Designing a nanobody against a Chryseobacterium RNase A-like domain

A tyrosine on a short strand marks this site on an RNase A-like domain-containing protein from an unclassified Chryseobacterium. Beside it lie a small polar loop and a helical surface that mixes hydrophobic side chains with arginines and lysines.

Target sequence: MATSVTPAPAEASTFTNEAVAESVIRSTIRSNRTAIKSWLKGSNSVDNLVLEYNGVNNIGRGIMRNTGIINELNNARIVLKSNGSGNYFILTAFPK

Starting nanobody: EVQLVESGGGLVQAGGSLRLSCVASGITDDDDYMAWYRQPPGNERDWVATISDDKINYADSVKGRFTVSRDNAKNTLYLQMNSLEPEDTATYYCWDLFDFIWGQGTLVTVSS

The predicted pose of the binder on its target:
């Protein structure tokens, strides 16, 4: 579970395990090949690229900060950052 | 499934040269972006270079000494390393950006 400094996110979430996280990220990258390539080439690559994973199986869980309610989560958000060198890295990835 | 296999590592004296190869197998795109990374002993993986289309970008620490090239007919990415220094000692990995997959790595040891 990622540590938040300030402000803390409304929901804290974590993938079931490292293998699931890796599989979700890989699937998302592969499914968005064209968008990622266009983003890396484009002048707006200074902005992060937000990718959505939509699944039908549980890949993680979250807890709401304000209520403590635990949710099983099937979806994820993967945020890519480019450094302008034709490469990217995963800035953050989390179930939602 | 794409698989990447690095080779060409070994022991070399400082000032020497080595050429690394990364052979891709399975389903690959000719215009896929590839990268070289290295992991010095006990440290994190560091970016070395990226080849995208016909553009190649290098980390400052290797610029002018390392050269990336690609042979699409052989599905092979190369890293020519010249003027090697002891700090270049690392396991070198190739990386497929769009298939999100690493090779197993090849060890380069540069002795002083």
């Amino acid at each position: 579970m990622a540590t938040s400094v300030t402000p803390a996110p409304a929901e804290a979430s974590t993938f079931t395990n490292e293998a699931v996280a890796e599989s979700v990220i890989r699937s998302t990258i592969r499914s968005n090949r064209t968008a990622i390539k266009s983003w890396l080439k484009g002048s707006n690559s200074v902005d992060n690229l937000v990718l959505e994973y939509n699944g039908v199986n549980n890949i993680g869980r979250g807890i709401m900060r304000n209520t403590g309610i635990i949710n099983e989560l099937n979806n994820a958000r993967i945020v890519l950052k480019s450094n302008g060198s034709g490469n990217y890295f995963i800035l953050t990835a989390f179930p939602k | 499934e794409v698989q990447l296999v690095e080779s060409g590592g070994g022991l070399v004296q400082a000032g020497g040269s080595l050429r690394l190869s990364c052979v891709a197998s399975g389903i690959t795109d000719d215009d896929d972006y590839m990268a070289w990374y290295r992991q010095p002993p006990g440290n994190e993986r560091d970016w070395v270079a990226t080849i995208s289309d016909d553009k190649i970008n290098y980390a400052d620490s290797v610029k002018g000494r390392f050269t990336v090239s690609r042979d699409n007919a052989k599905n092979t990415l190369y890293l020519q390393m010249n003027s090697l220094e002891p700090e270049d000692t690392a396991t070198y990995y190739c990386w497929d950006l769009f298939d999100f997959i690493w090779g197993q790595g090849t060890l380069v040891t540069v002795s002083s």

All structures and outcomes here are computed, not measured, and may be mistaken. Residues are numbered sequentially along each chain, not by an antibody scheme. Each trial mutates the nanobody and is compared with the baseline, the best design up to that point.

1. Problem: Phe100 in CDR3 rests against the target's Ile25, Arg26, Ile29, Tyr88 and Ile90, and its backbone hydrogen-bonds to Arg26. What does F100I do? Solution: It is predicted to be severely damaging, and the complex cannot be modelled reliably. Isoleucine is hydrophobic too, but its short, branched shape probably cannot span a patch that runs from helix to strand.

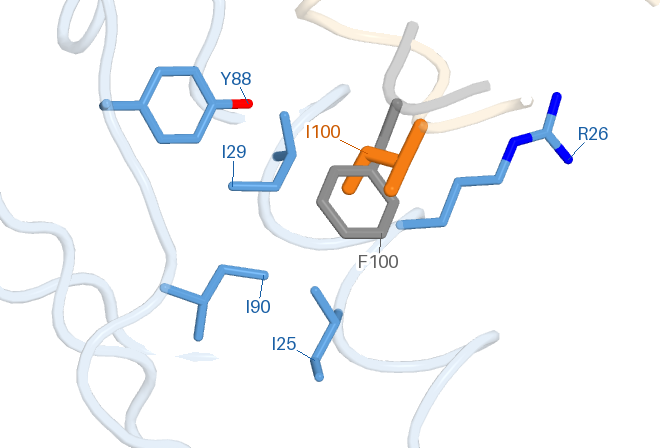
F100I beside target Ile25, Arg26, Ile29, Tyr88 and Ile90, with the old side chain gray, the new one orange and target residues blue. Each close-up shows one of several predicted models, with close polar atoms joined by dashes; a bond that most other predictions lack is treated as absent in the text.

2. Problem: Asp53 in CDR2 forms salt bridges with target Lys37 and Lys41, while the backbone of Asp99 in CDR3 bonds to target Arg30. How does D53S/D99Y fare? Solution: The pair is predicted to be tolerated, with no real change, so the baseline stays. Ser53 only grazes Lys41, whereas Tyr99 keeps the backbone bond, lies against Arg30 and Arg33, and hydrogen-bonds to Arg33. Gains and losses may cancel, or neither may matter much.

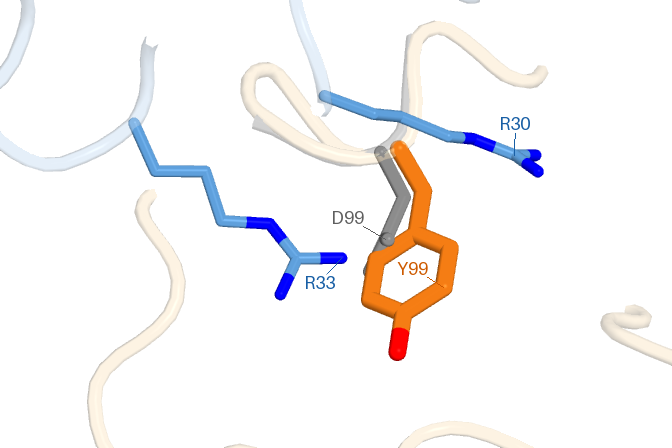
D99Y with target Arg30 and Arg33.

3. Problem: Leu97 in CDR3 contacts target Asn87 and Tyr88, with a backbone hydrogen bond to the tyrosine. What follows from L97R? Solution: Severe damage is predicted, with no dependable binding arrangement. Arginine probably brings a charge that is costly to bury, near a surface that is already positive.

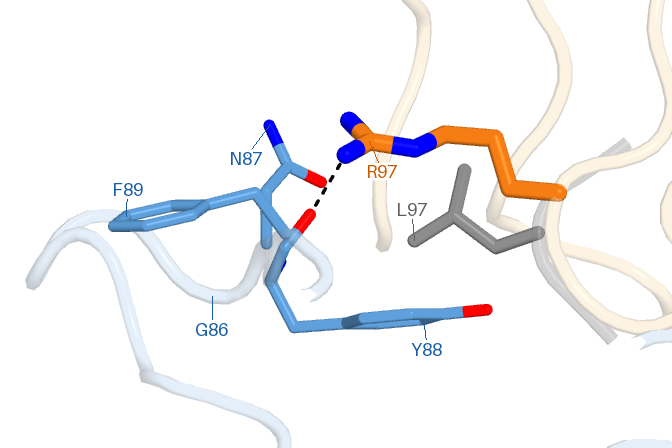
L97R with target Gly86, Asn87, Tyr88 and Phe89.

4. Problem: Tyr33 in CDR1 leans on target Lys37 and Leu40, Thr50 in CDR2 hydrogen-bonds to Asn87, Asp53 pairs with the lysines, and Ile101 in CDR3 brushes Arg30. What about Y33N/T50E/D53Y/I101F? Solution: The set is predicted to be highly damaging, and the nanobody's placement becomes uncertain. Packing, hydrogen bonding and charge pairing are all put at risk together, so no single mutation can be blamed.

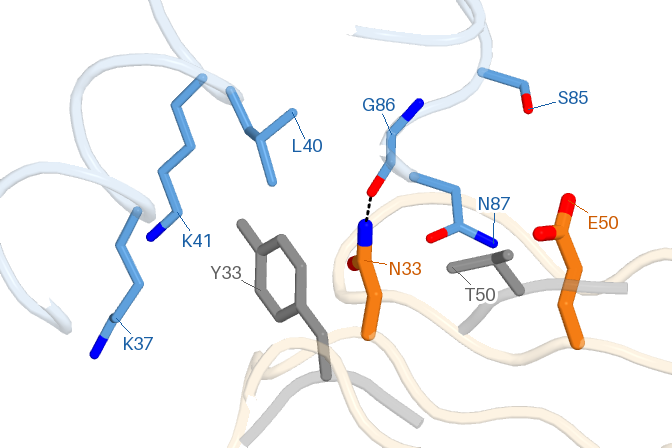
Y33N/T50E with target Lys37, Leu40, Lys41, Ser85, Gly86 and Asn87.

5. Problem: Y33D puts an acid in place of the CDR1 ring that lies on target Lys37 and Leu40. What is the effect? Solution: The mutation is predicted to be damaging. Asp33 forms a salt bridge with Lys37, but the nanobody's Asp31 loses its own bridge to that lysine. The design appears to give up the ring's packing merely to move a charge pair.

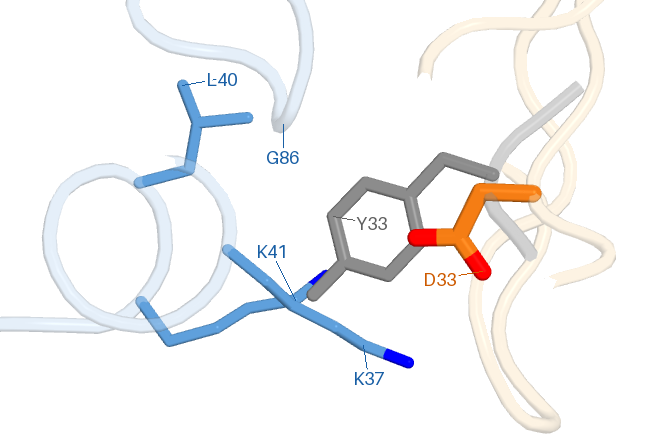
Y33D with target Lys37, Leu40, Lys41 and Gly86.

6. Problem: D53Q/F100Q places glutamine both opposite the target's lysines and on its patch around Ile25, Ile29 and Tyr88. How does it compare? Solution: The prediction is severe damage, without a trustworthy model of the complex. Losing Phe100 is the likelier cause, since isoleucine there is also very costly, while Asp53 is replaced without net harm in trial 2.

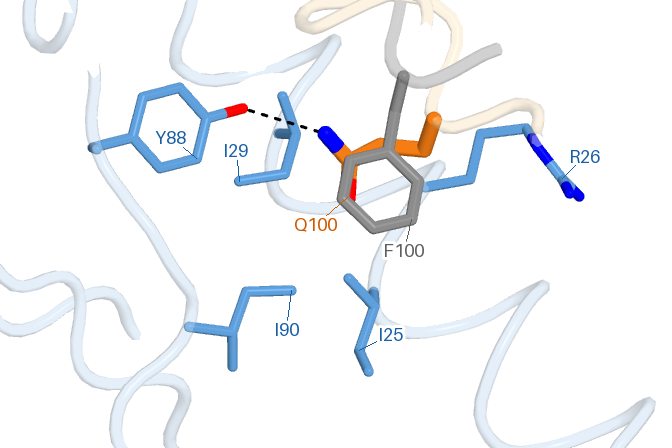
F100Q with target Ile25, Arg26, Ile29, Tyr88 and Ile90.

7. Problem: Asn57 in CDR2 touches target Ser85 and hydrogen-bonds to its backbone. What does N57Y bring? Solution: It is predicted to be advantageous and enters the baseline. The hydrogen bond goes, but Tyr57 covers both Ser85 and Gly86, and the nanobody's Thr50 now meets Gly86 too. Glycine leaves the loop's backbone exposed, which probably suits a flat ring.

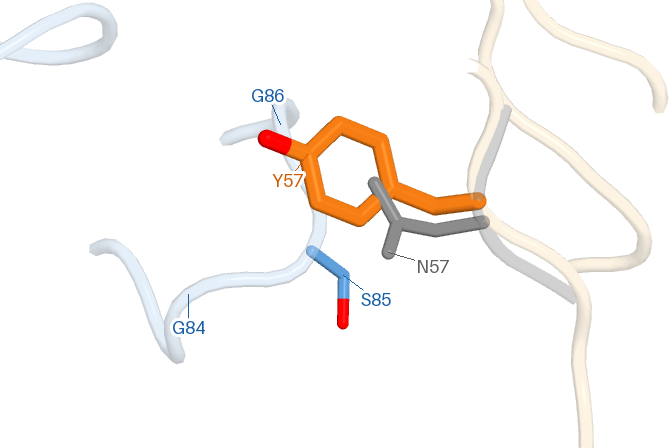
N57Y with target Gly84, Ser85 and Gly86.

8. Problem: Asp99 holds target Arg30 through its backbone, and Phe100 covers the neighboring hydrophobic patch. How does D99E/F100Y perform? Solution: This pair is predicted to be advantageous, and both mutations are carried forward. Glu99 forms salt bridges with Arg26, Arg30 and Arg33 and a backbone bond to Arg26, while the nanobody's Glu1 loses its bridge to Arg30. Tyr100 keeps the ring's packing partners but not the backbone bond to Arg26. Glutamate's longer reach plausibly explains the gain, though neither mutation is tested alone.

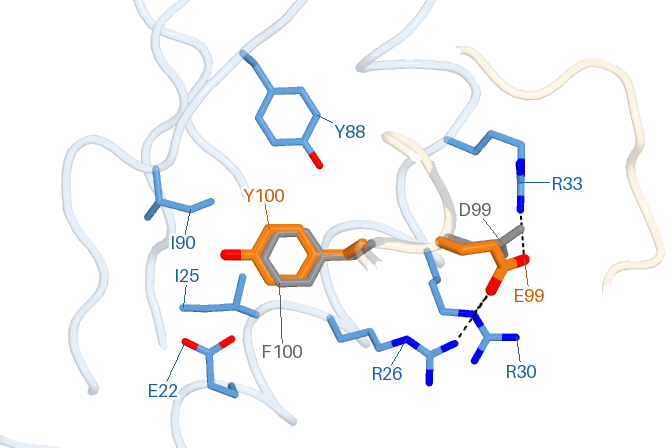
D99E/F100Y with target Glu22, Ile25, Arg26, Arg30, Arg33, Tyr88 and Ile90.

9. Problem: Phe98 in CDR3 sits against target Arg33, Ile36, Lys37 and Leu40. What happens with F98L? Solution: Leucine is predicted to be tolerated, about level with the baseline, and is not adopted here. It keeps those contacts except Leu40. The nanobody's Asp32 and Asp53 lose bridges to Arg33 and Lys37 respectively, while Thr50 and Ser52 gain hydrogen bonds to the target loop. Hydrophobic bulk seems to be enough at position 98, even without a ring.

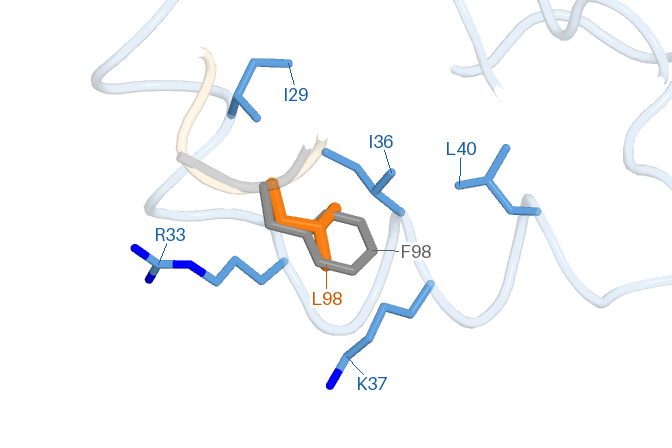
F98L with target Ile29, Arg33, Ile36, Lys37 and Leu40.

10. Problem: And F98P, at the same spot against target Arg33, Ile36, Lys37 and Leu40? Solution: Proline is predicted to be severely damaging. It touches Arg33 and Lys37 but reaches neither Ile36 nor Leu40. The same salt bridges disappear as with leucine, so the lost Ile36 contact or proline's constraint on the CDR3 backbone is a better explanation.

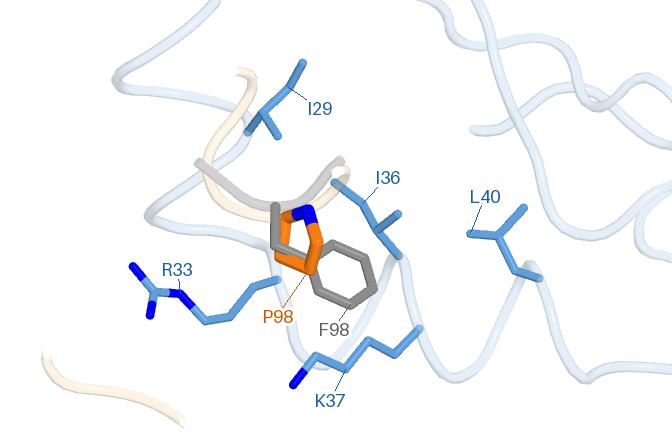
F98P with target Ile29, Arg33, Ile36, Lys37 and Leu40.

11. Problem: Ala35 in CDR1 scarcely meets target Asn87, Ser52 in CDR2 has no lasting contact, Leu97 lies on Asn87 and Tyr88, and Phe98 faces the helix. What does A35N/S52N/L97M/F98L do? Solution: The combination is predicted to be advantageous and becomes the baseline. Asn35 hydrogen-bonds to Asn87, and Asn52 to the backbone of Gly86. Met97 keeps its predecessor's contacts and adds Leu40, which Leu98 and Tyr33 no longer touch. Tyr33 and Thr50 gain hydrogen bonds to Lys41 and Asn87 respectively, although the Asp32 bridge to Arg33 and the Asp53 bridge to Lys37 go. Since F98L alone is neutral, the benefit probably involves the other mutations, whose shares cannot be separated.

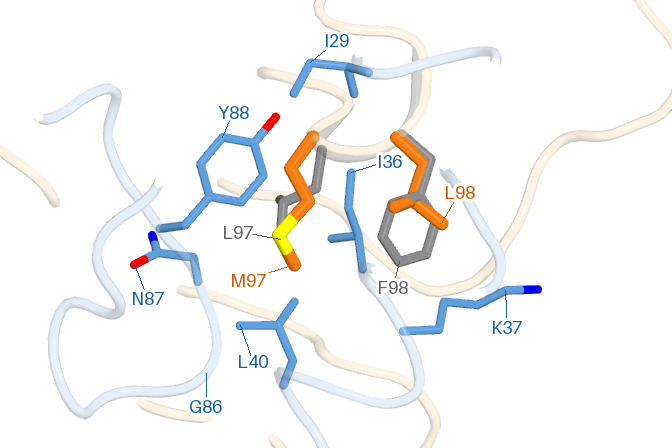
L97M/F98L with target Ile29, Ile36, Lys37, Leu40, Gly86, Asn87 and Tyr88.

12. Problem: Asn35 bonds to target Asn87, and Tyr57 covers Ser85 and Gly86. What comes of N35P/Y57W? Solution: Damage is predicted. Trp57 covers the same residues, but Pro35 hardly reaches Asn87. The nanobody also loses the Asn52 bond to Gly86 and the Met97 contact with Leu40, while Thr50 gains a bond to the Ser85 backbone. Proline cannot replace the amide's hydrogen bond and may distort its strand, though tryptophan's bulk could contribute.

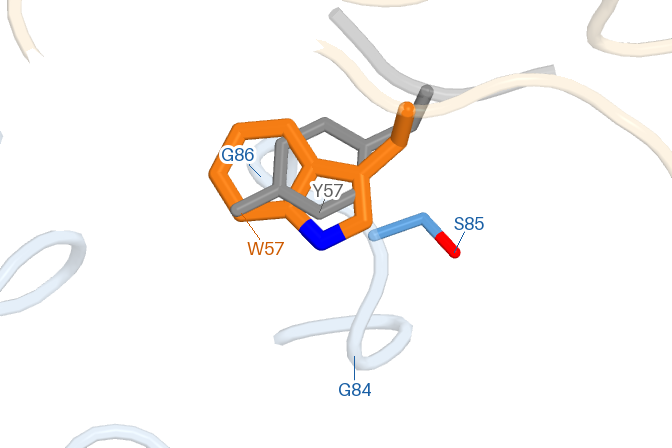
Y57W with target Gly84, Ser85 and Gly86.

13. Problem: Asn52 and Tyr57 hold the target loop, Leu98 meets the helix, and Glu99 pairs with the arginines. N52S/Y57N/L98F/E99D restores their starting residues; how does it fare? Solution: The reversion is predicted to be strongly damaging. Ser52 and Asn57 leave Gly86, and Asp99 bridges Arg30 and Arg33 but misses Arg26. Phe98 regains Leu40, and the nanobody's Asp29 and Asp32 pair with Arg33, yet these gains apparently cannot offset the looser hold on the loop and Arg26.

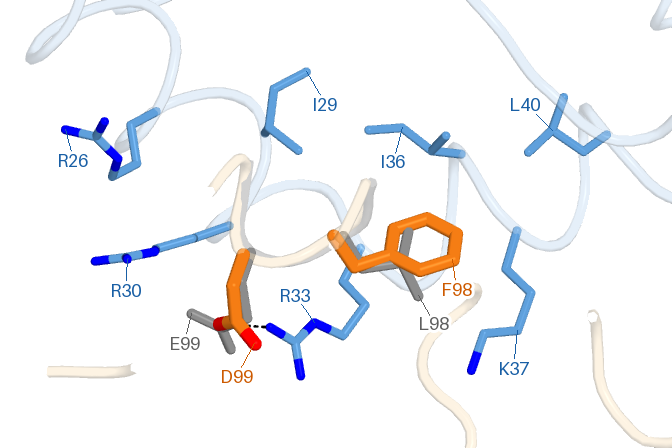
L98F/E99D with target Arg26, Ile29, Arg30, Arg33, Ile36, Lys37 and Leu40.

14. Problem: Tyr33 contacts target Lys37 and Lys41, Asn52 bonds to Gly86, Trp95 in CDR3 rests on Tyr88, and Tyr100 spans the hydrophobic patch. What is the result of Y33D/N52Q/W95I/Y100L? Solution: These mutations are predicted to be severely damaging. Asp33 makes only glancing contacts, Gln52 moves to Lys41, and Ile95 has no steady partner. Leu100 touches Arg26 and Ile29 but misses Ile25, Tyr88 and Ile90. Loss of aromatic packing is the likely common thread, consistent with trials 1 and 5.

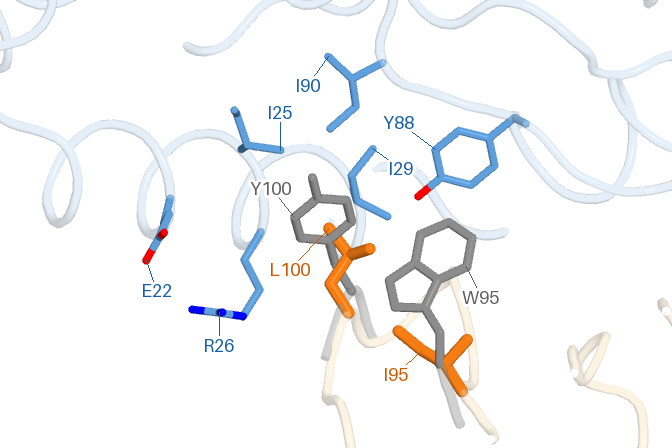
W95I/Y100L with target Glu22, Ile25, Arg26, Ile29, Tyr88 and Ile90.

15. Problem: Leu98 lies against target Arg33, Ile36 and Lys37, and Tyr100 against the patch around Tyr88. What does L98S/Y100F do? Solution: Heavy damage is predicted. Phe100 retains the same packing partners, whereas Ser98 only skims the helix and misses Ile36. The small, polar serine is the stronger suspect, though the missing tyrosine hydroxyl may also count.

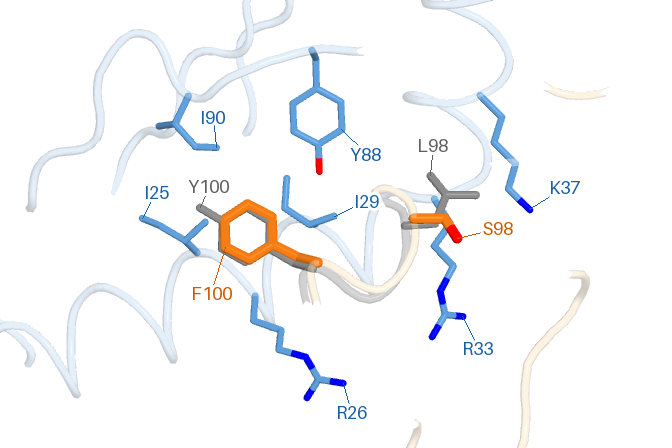
L98S/Y100F with target Ile25, Arg26, Ile29, Arg33, Lys37, Tyr88 and Ile90.

16. Problem: Asp53 touches and pairs with target Lys41, and Ile101 just brushes Arg26. How does D53E/I101P compare? Solution: The pair is predicted to be severely damaging. Glu53 keeps the salt bridge and Pro101 has no stable contact, but the nanobody shifts on the target, losing hydrogen bonds from Tyr33 to Lys41, Thr50 to Asn87 and Asn52 to Gly86. The mutated residues' own contacts do not explain this; proline may reshape CDR3.

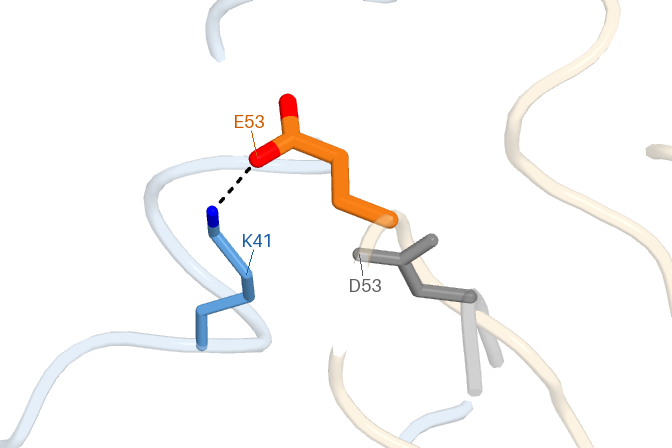
D53E with target Lys41.

The best design is the baseline from trial 11, carrying A35N/S52N/N57Y/L97M/F98L/D99E/F100Y. It is predicted to be far better than the start, with a confidently modelled interface.

Final nanobody: EVQLVESGGGLVQAGGSLRLSCVASGITDDDDYMNWYRQPPGNERDWVATINDDKIYYADSVKGRFTVSRDNAKNTLYLQMNSLEPEDTATYYCWDMLEYIWGQGTLVTVSS

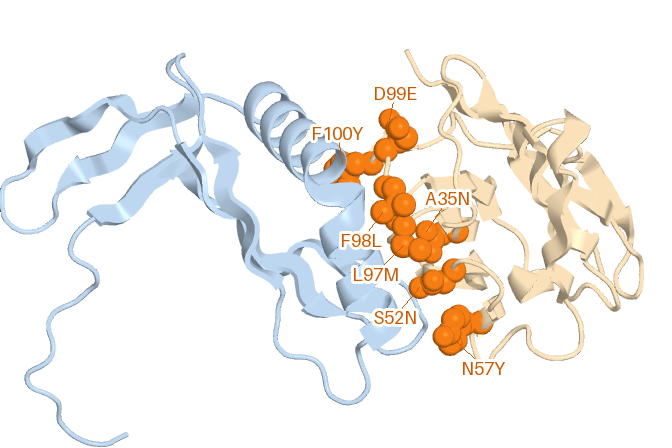
The final complex, with the target pale blue, the nanobody pale orange and side chains that differ from the start as orange spheres.

For this target, the predictions favor an interface built around CDR3. They call for an aromatic ring at nanobody position 100, across target Ile25, Ile29, Tyr88 and Ile90, and for leucine or phenylalanine at 98, reaching Ile36. Leucine or methionine suits 97, beside Trp95 on target Tyr88, and glutamate at 99 can span Arg26, Arg30 and Arg33.

The target loop from Ser85 to Asn87 favors tyrosine at nanobody position 57 and appears to suit hydrogen-bonding partners such as Asn35, Tyr37, Thr50 and Asn52. Near target Lys37 and Lys41, the favored design keeps Tyr33, with Asp31 and Asp53 supplying negative charge.

The predictions argue against arginine at 97, proline at 98, isoleucine at 100, and trading the ring at 33 for an acid. On weaker evidence from combined mutations, they also disfavor serine at 98, other nonaromatic residues at 100, and proline at 35 or 101.